# Side-chain recognition between a minibinder and a hemerythrin-like protein

The target is a hemerythrin-like domain-containing protein.

Target sequence: MYGIEILVDEHKNIVEFCKSMKSMCCSIIEGEDADANLVRECVSFGKTYADHLHHGKEEKILFKIMLEKLGPVADKLIRNGMLVEHDLGRLHMNELLEAADRYEKDPSTANKLDIITNASGYATLLNRHIGKEDEVVYTFAERALSAEDKERVDVETKEFDNDPENKANVAKYLEWFEGFRRKYPAR

Starting minibinder sequence: DVDSSLKDKAMKLYKALIDASEAVGTPPSKIAKSLLKMFIDIGDDDPQDWLDLLRFMYNLIKGEGPVPGNDRILDLLNQAIDVQKEIKRLRQ

Predicted starting complex, target first:
């Protein structure tokens, strides 16, 4: 179904972003100064591309319809699995932003460690989370949703992606991501 | 105690279910294995949530029809259902 295909395509970008964030952390450990502005840009990508745009389609469309239609197994997977992990990802990005602000004012080892902890923590969390979505949650949805409900997901996902502000943000953040990936290629 | 002992028995059955499902390797058995691993990771202690999962898995595997190895999966599922039913009864 289109709605899952687009989410899986977005997962590919988020996984590569996470690899580049870990590469940035490796460079900091090896002696490169942390760049607070670049870290804030990573937070902006995480909050907009990965969260508002990607998790927004999951939470407002796919997971919402699954919760309405698929019963208690889906309810547990989503409420106690996926939504908890979305909130943990949000926590990491908030802490990363605060760590970048503190590091800029006081570039201590402790503040640098907080950048590394939250950037690497986010990357590890999201990579594991995406694996669960691709292998379990999306597979379960494809098998269990009716053709009518799959069509509903697809229509609402297309409407979300066709919103002019959302389109503009996708283009903006993918362009930024290409630059970030070139600067910090996966190790 | 009896509750702790039953939970240990259930976990042994879940590990056996993972192995049996991996050995069969059909799309339904892969889904069943993955759902089971995810419920273990969530750490749910409510026997009703486990019964809902195990019955879903049973119907999923049963719906495949005759597949070599599925009888073992179905047998393990029935045993796990019985354990969770007993846990539920003891907690009432």

All structures and binding effects described here are predicted by computation, and none has been measured in a laboratory.

## Round 1: M38→F

The M38→F variant is predicted to bind the target about as well as the starting design. In the binder's second helix, M38 lies against target residues L77, M82, V136 and V137. Phenylalanine keeps most of this footprint, exchanging V137 for K132. The largely hydrophobic patch seems to accept a flexible chain or a ring equally well. The starting sequence remains the working design.

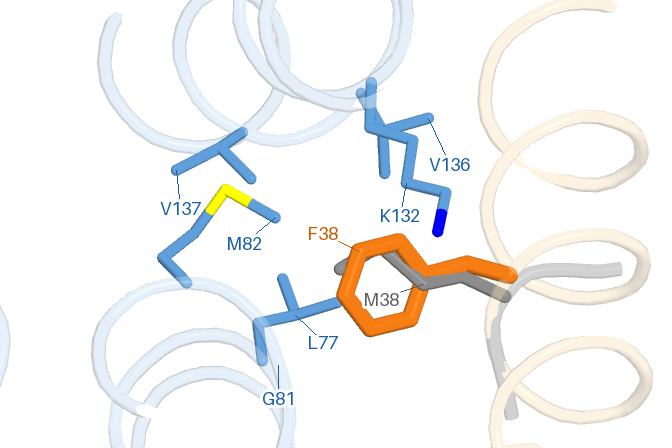
M38→F beside target residues L77, M82, K132, V136 and V137, with the old side chain in gray, the new one in orange and the target's residues in blue. Here and below, any dashes link polar atoms that lie close in one sampled model; the text follows the consensus of the predictions, so the two can differ.

## Round 2: F56→Y

Per the model, F56→Y probably boosts affinity for the target. Both rings extend from the binder's third helix to the target's V73 and F140, while binder L35 loses touch with target V136 in the variant. Tyrosine adds a hydroxyl that might suit a partly exposed site, but the contacts do not explain the gain. Y56 enters the working design.

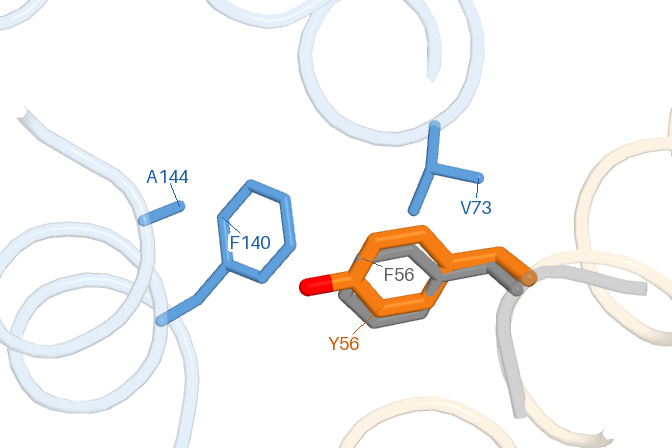
F56→Y with target residues V73, F140 and A144.

## Round 3: L60→W

L60→W is predicted to be unfavorable for binding. Leucine, in the third helix, rests against the target's R143. Tryptophan finds no further partner, although binder L35 regains target V136. An indole can stack well with arginine, but here its extra bulk apparently costs more than it returns. The working design keeps L60.

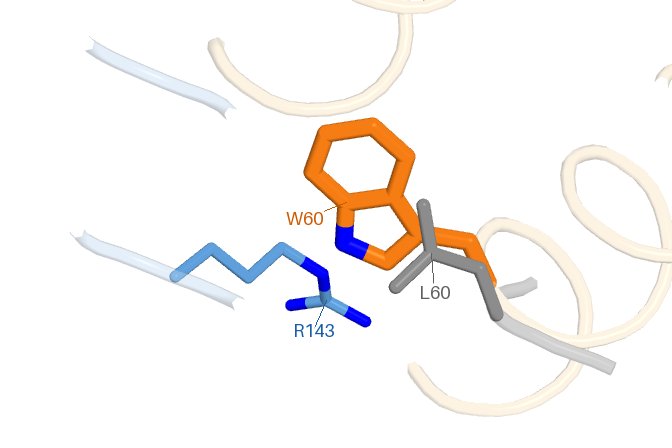
L60→W next to target residue R143.

## Round 4: I42→T

If I42→T is applied to the binder, binding is expected to go down sharply. In the working design, this second-helix isoleucine covers the target's K76, N80 and G81. The variant cannot be placed reliably on the target, so its contacts are unknown. Glycine leaves room on a helix surface for a partner's side chain, and the smaller, more polar threonine may fill the space over G81 poorly. I42 stays.

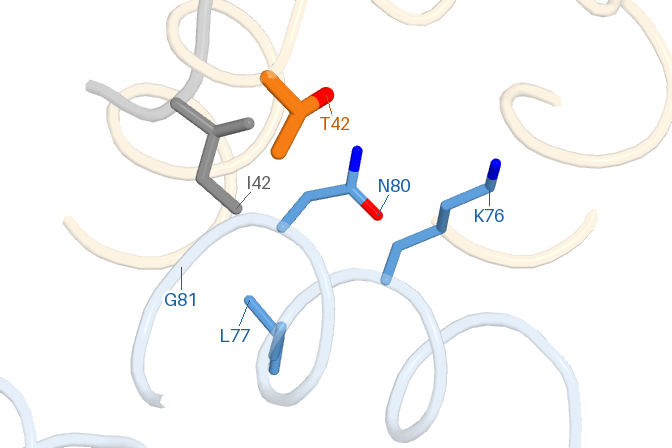
I42→T with target residues K76, L77, N80 and G81.

## Round 5: D41→L

The D41→L form of the binder is modelled to grip the target less tightly. D41, in the second helix, forms a salt bridge with target K132 while lying near the like-charged target E85. Leucine only grazes K132. The binder's L35 and F39 also lose target L77, and its I42 loses target N80. The salt bridge seems to be worth more than relief from the nearby repulsion, and D41 is retained.

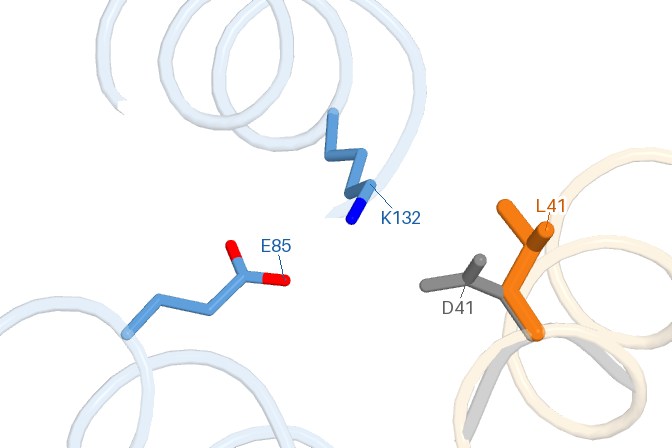
D41→L with target residues E85 and K132.

## Round 6: S34→G

The S34→G variant is predicted to bind the target far better. Serine, in the second helix, sits against the target's V136, which glycine scarcely reaches. Next door, binder L35 gains target V73 and V136, while binder F39 gives up target L77.

Glycine usually destabilizes a helix, so something presumably repays that cost. One reading is that removing a polar side chain from beside a valine lets the neighboring hydrophobic surfaces settle together. G34 is carried forward.

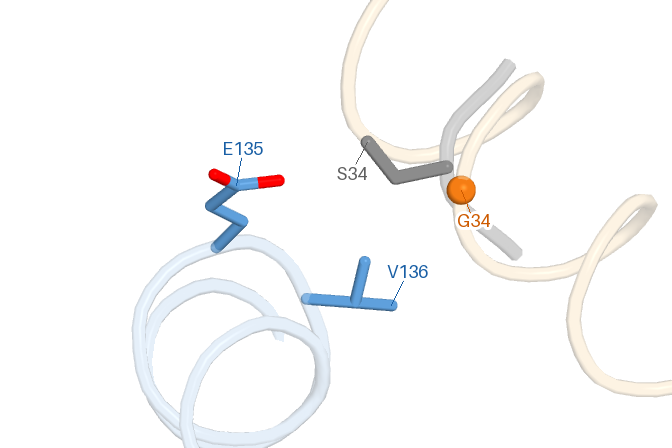
S34→G facing target residues E135 and V136.

## Round 7: L53→W

Per the model, L53→W probably lowers affinity for the target by a wide margin. Leucine, in the third helix, only brushes target V73, whereas tryptophan presses against both V73 and K76. Binder F39 regains target L77, but binder L35 loses V73, and binder F39 and D44 no longer nestle against K76. The large ring appears to win its contacts by displacing better-placed neighbors. L53 remains.

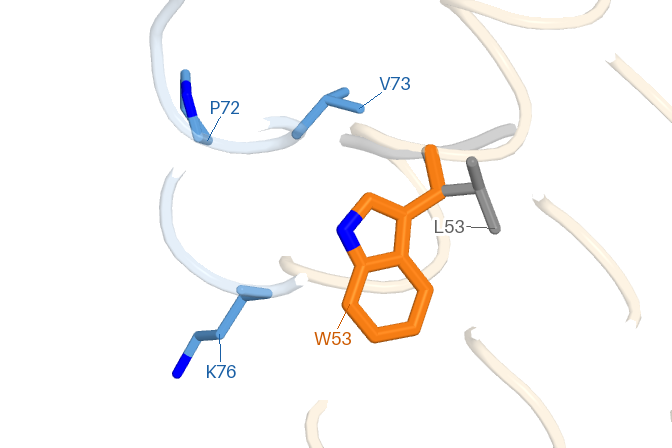
L53→W near target residues P72, V73 and K76.

## Round 8: L35→M

L35→M is computed to be favorable for binding. From the second helix, leucine meets the target's V73, L77, V136 and F140, and methionine keeps all but V136. Meanwhile, binder F39 trades target V73 for L77. The contacts do not broaden, so the benefit may lie in how an unbranched, flexible chain fits this hydrophobic surface. The working design takes on M35.

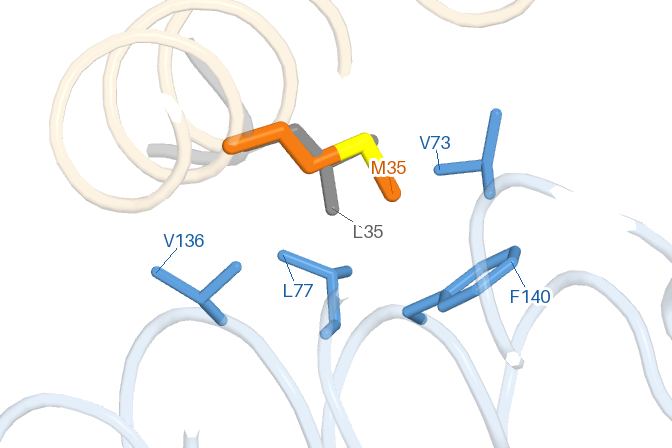
L35→M among target residues V73, L77, V136 and F140.

## Round 9: I42→E

With I42→E applied to the binder, predicted binding falls steeply. Glutamate still reaches the target's N80 and G81 but lacks isoleucine's contact with K76. In the adjoining binder loop, D44 loses both its packing and its salt bridge with that lysine. As with threonine, a polar group seems ill suited to this site, and a new negative charge may also unsettle D44. The mutation is dropped.

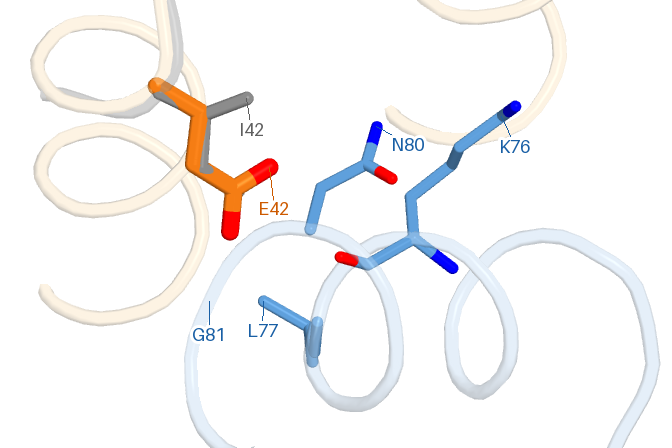
I42→E with target residues K76, L77, N80 and G81.

## Round 10: I31→L and F39→Y

The form of the binder carrying both I31→L and F39→Y is predicted to grip the target more tightly. Both positions lie in the second helix. Where isoleucine touches only target T139, leucine also reaches V136 and F140. Tyrosine keeps phenylalanine's contacts with target K76 and L77. The wider hydrophobic reach of L31 is a plausible contributor, but neither mutation is tested alone, so the credit belongs to the pair. Both join the working design.

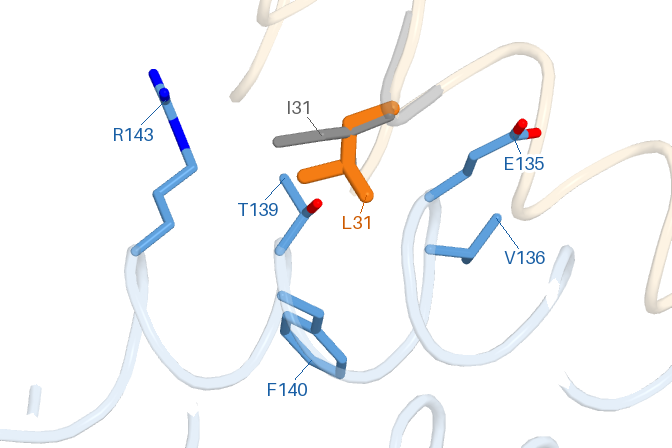
I31→L with target residues V136, T139 and F140.

## Round 11: Y39→R

The Y39→R variant binds the target worse in the prediction. Tyrosine lies against the target's K76 and L77. Arginine keeps only K76 and brings a positive charge close to the lysine's own. Elsewhere, binder I42 picks up target L77 and binder M35 loses target V73. Charge repulsion and the loss of an aromatic surface probably both contribute. Y39 is kept.

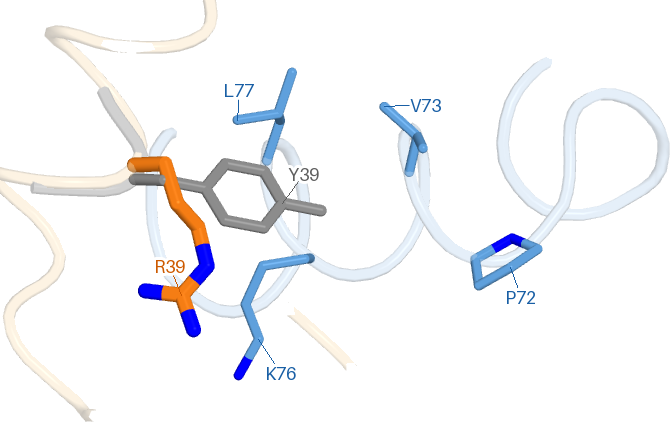
Y39→R with target residues P72, V73, K76 and L77.

## Round 12: D49→T

Per the model, D49→T probably leaves affinity for the target about where it is. D49, in the third helix, touches target K76 and forms a salt bridge with it. Threonine preserves the contact without the charge pairing, and binder Y56 loses target V73. This bridge may be dispensable because binder D44 already pairs with the same lysine. The working design retains D49.

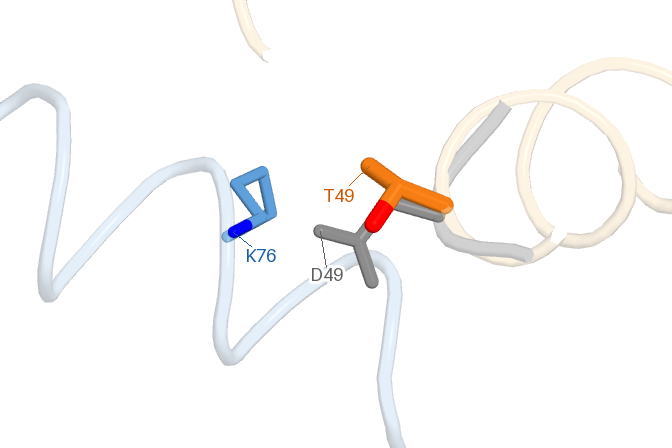
D49→T beside target residue K76.

## Round 13: L31→W

L31→W is expected to be unfavorable for binding. Tryptophan keeps leucine's contacts with target V136 and F140, exchanges T139 for R143, and adds a hydrogen bond to the backbone of V136. Farther along the helix, however, binder M35 loses target V73 and F140, and binder M38 loses target V137. The bulky ring may prop the helix away from the hydrophobic patch, a cost the hydrogen bond seems unable to repay. L31 stays.

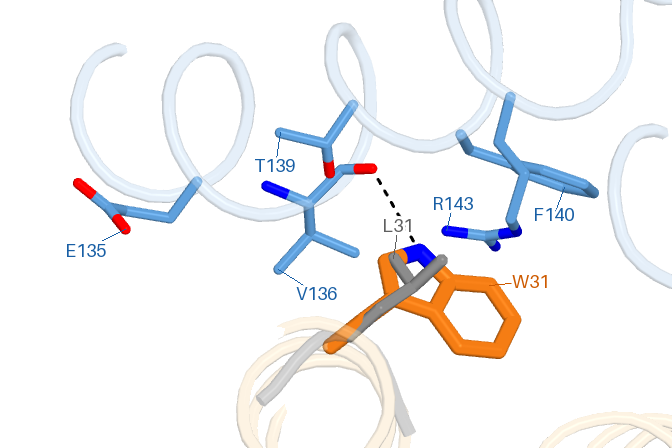
L31→W with target residues V136, T139, F140 and R143.

## Round 14: L53→K

If the binder is given L53→K, binding is predicted to drop greatly. Leucine makes only a glancing contact with target V73, and the lysine variant yields no trustworthy bound arrangement to compare. Since tryptophan also fares badly here, leucine may help support the binder's own structure in a space that tolerates neither bulk nor charge. The working design is unchanged.

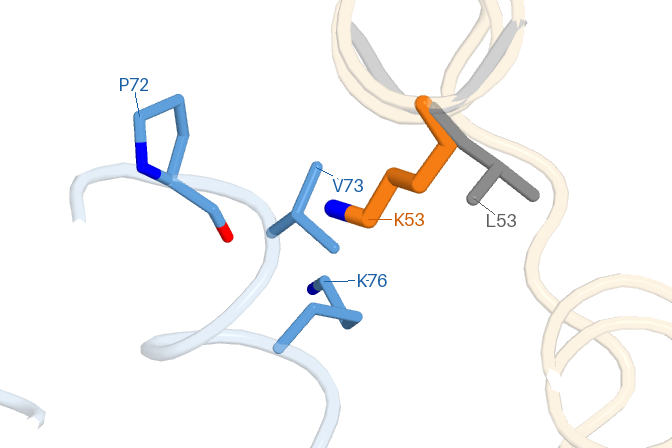
L53→K, with the variant laid onto the earlier design's pose, near target residues P72, V73 and K76.

## Round 15: D52→V

The D52→V form of the binder is computed to grip the target far less tightly. Aspartate, in the third helix, rests against target P72, whereas valine meets V73 and F140 in a changed binding pose. An added hydrophobic group may draw the binder into a poorer arrangement, although the contacts alone do not account for so large a loss. D52 is retained.

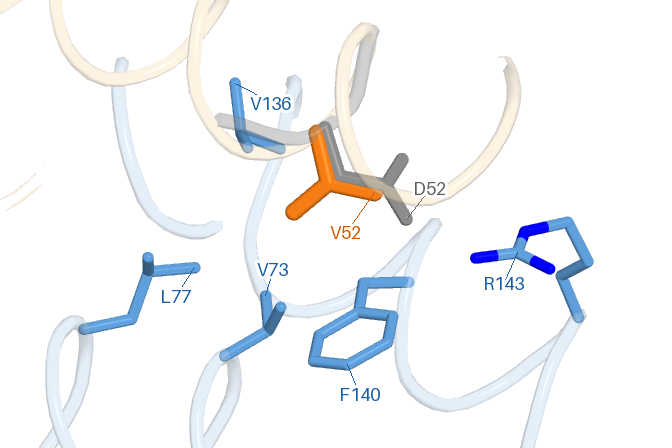
D52→V, with the old binder laid onto the new pose, near target residues V73, L77, V136 and F140.

## Round 16: I42→M

The I42→M variant is expected to bind the target about as well as the working design. Methionine keeps the target's N80 and G81 and lets go of K76. Glutamate has that same footprint with a far poorer result, which suggests that a sizeable nonpolar side chain matters more here than touching the lysine. I42 remains in place.

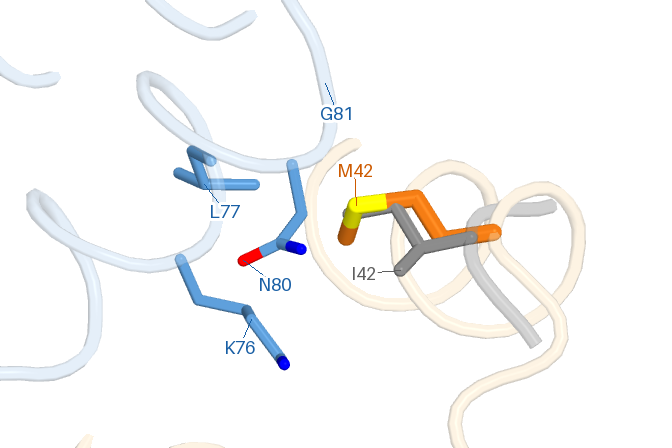
I42→M with target residues K76, L77, N80 and G81.

## Round 17: M38→R

Per the model, M38→R probably lowers affinity for the target severely. Methionine sits among target L77, K132, V136 and V137. Arginine is modelled at a different site, touching target E59 and forming a salt bridge with D87, close to the like-charged R90. Binder D41 loses its bridge to target K132, and binder M35 and Y56 both lose target V73. A patch that accepts methionine or phenylalanine apparently cannot bury a charge, and the binder shifts. M38 is kept.

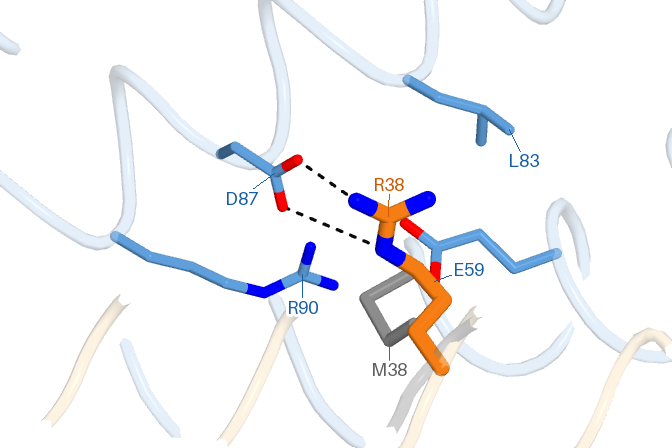
M38→R, with the old binder laid onto the new pose, near target residues E59, L83, D87 and R90.

## Round 18: K85→E

K85→E is predicted to be roughly neutral for binding. Position 85 lies in the binder's fourth helix, where neither lysine nor glutamate makes a lasting contact with the target. The charge reversal is presumably too remote to matter, and it is not adopted.

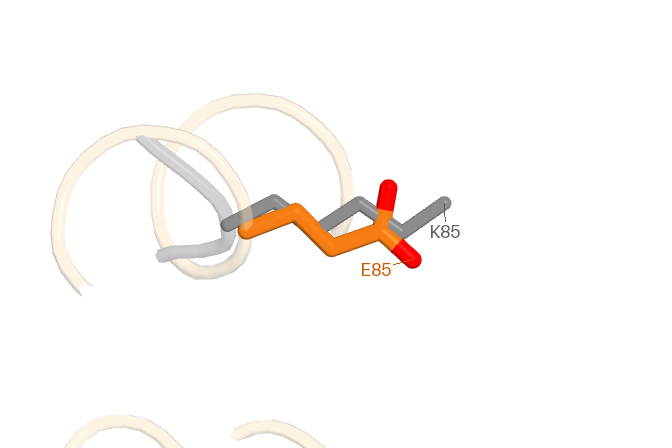
K85→E on the binder, with no target residue near enough to be drawn.

## The best design

The best design of the series carries I31→L, S34→G, L35→M, F39→Y and F56→Y. It is predicted to bind far better than the starting design, and its interface is modelled with confidence.

Final sequence: DVDSSLKDKAMKLYKALIDASEAVGTPPSKLAKGMLKMYIDIGDDDPQDWLDLLRYMYNLIKGEGPVPGNDRILDLLNQAIDVQKEIKRLRQ

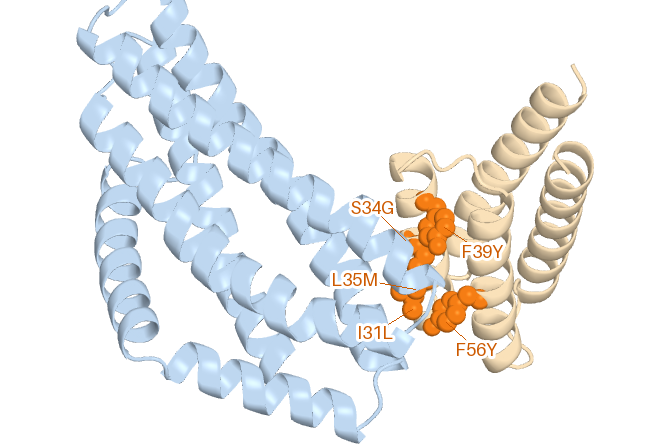
The whole final complex, with the target in pale blue, the binder in pale orange and the side chains that differ from the start as orange spheres.

## What this target wants from a binder

The predictions favor a closely fitted nonpolar face over the target's V73, L77, V136, V137 and F140. The binder's second helix supplies most of it, with leucine at 31 and tyrosine at 39 (favored as a pair), methionine at 35, and methionine or phenylalanine at 38. Glycine is strongly preferred to serine at 34, and isoleucine or methionine at 42 covers target N80 and G81. The third helix does best with tyrosine at 56, leucines at 53 and 60, and aspartate at 52.

Around this face, the predictions favor acidic partners for the target's lysines. Binder D41 is worth keeping opposite target K132, while the charge of binder D49 seems optional when binder D44 pairs with target K76.

The changes to avoid in the binder are tryptophan at 31, 53 or 60, positive charge at 38, 39 or 53, a small polar or acidic residue at 42, and hydrophobic replacements for the aspartates at 41 and 52. Several of these make new contacts yet weaken predicted binding, so a side chain is best judged together with its effect on its neighbors.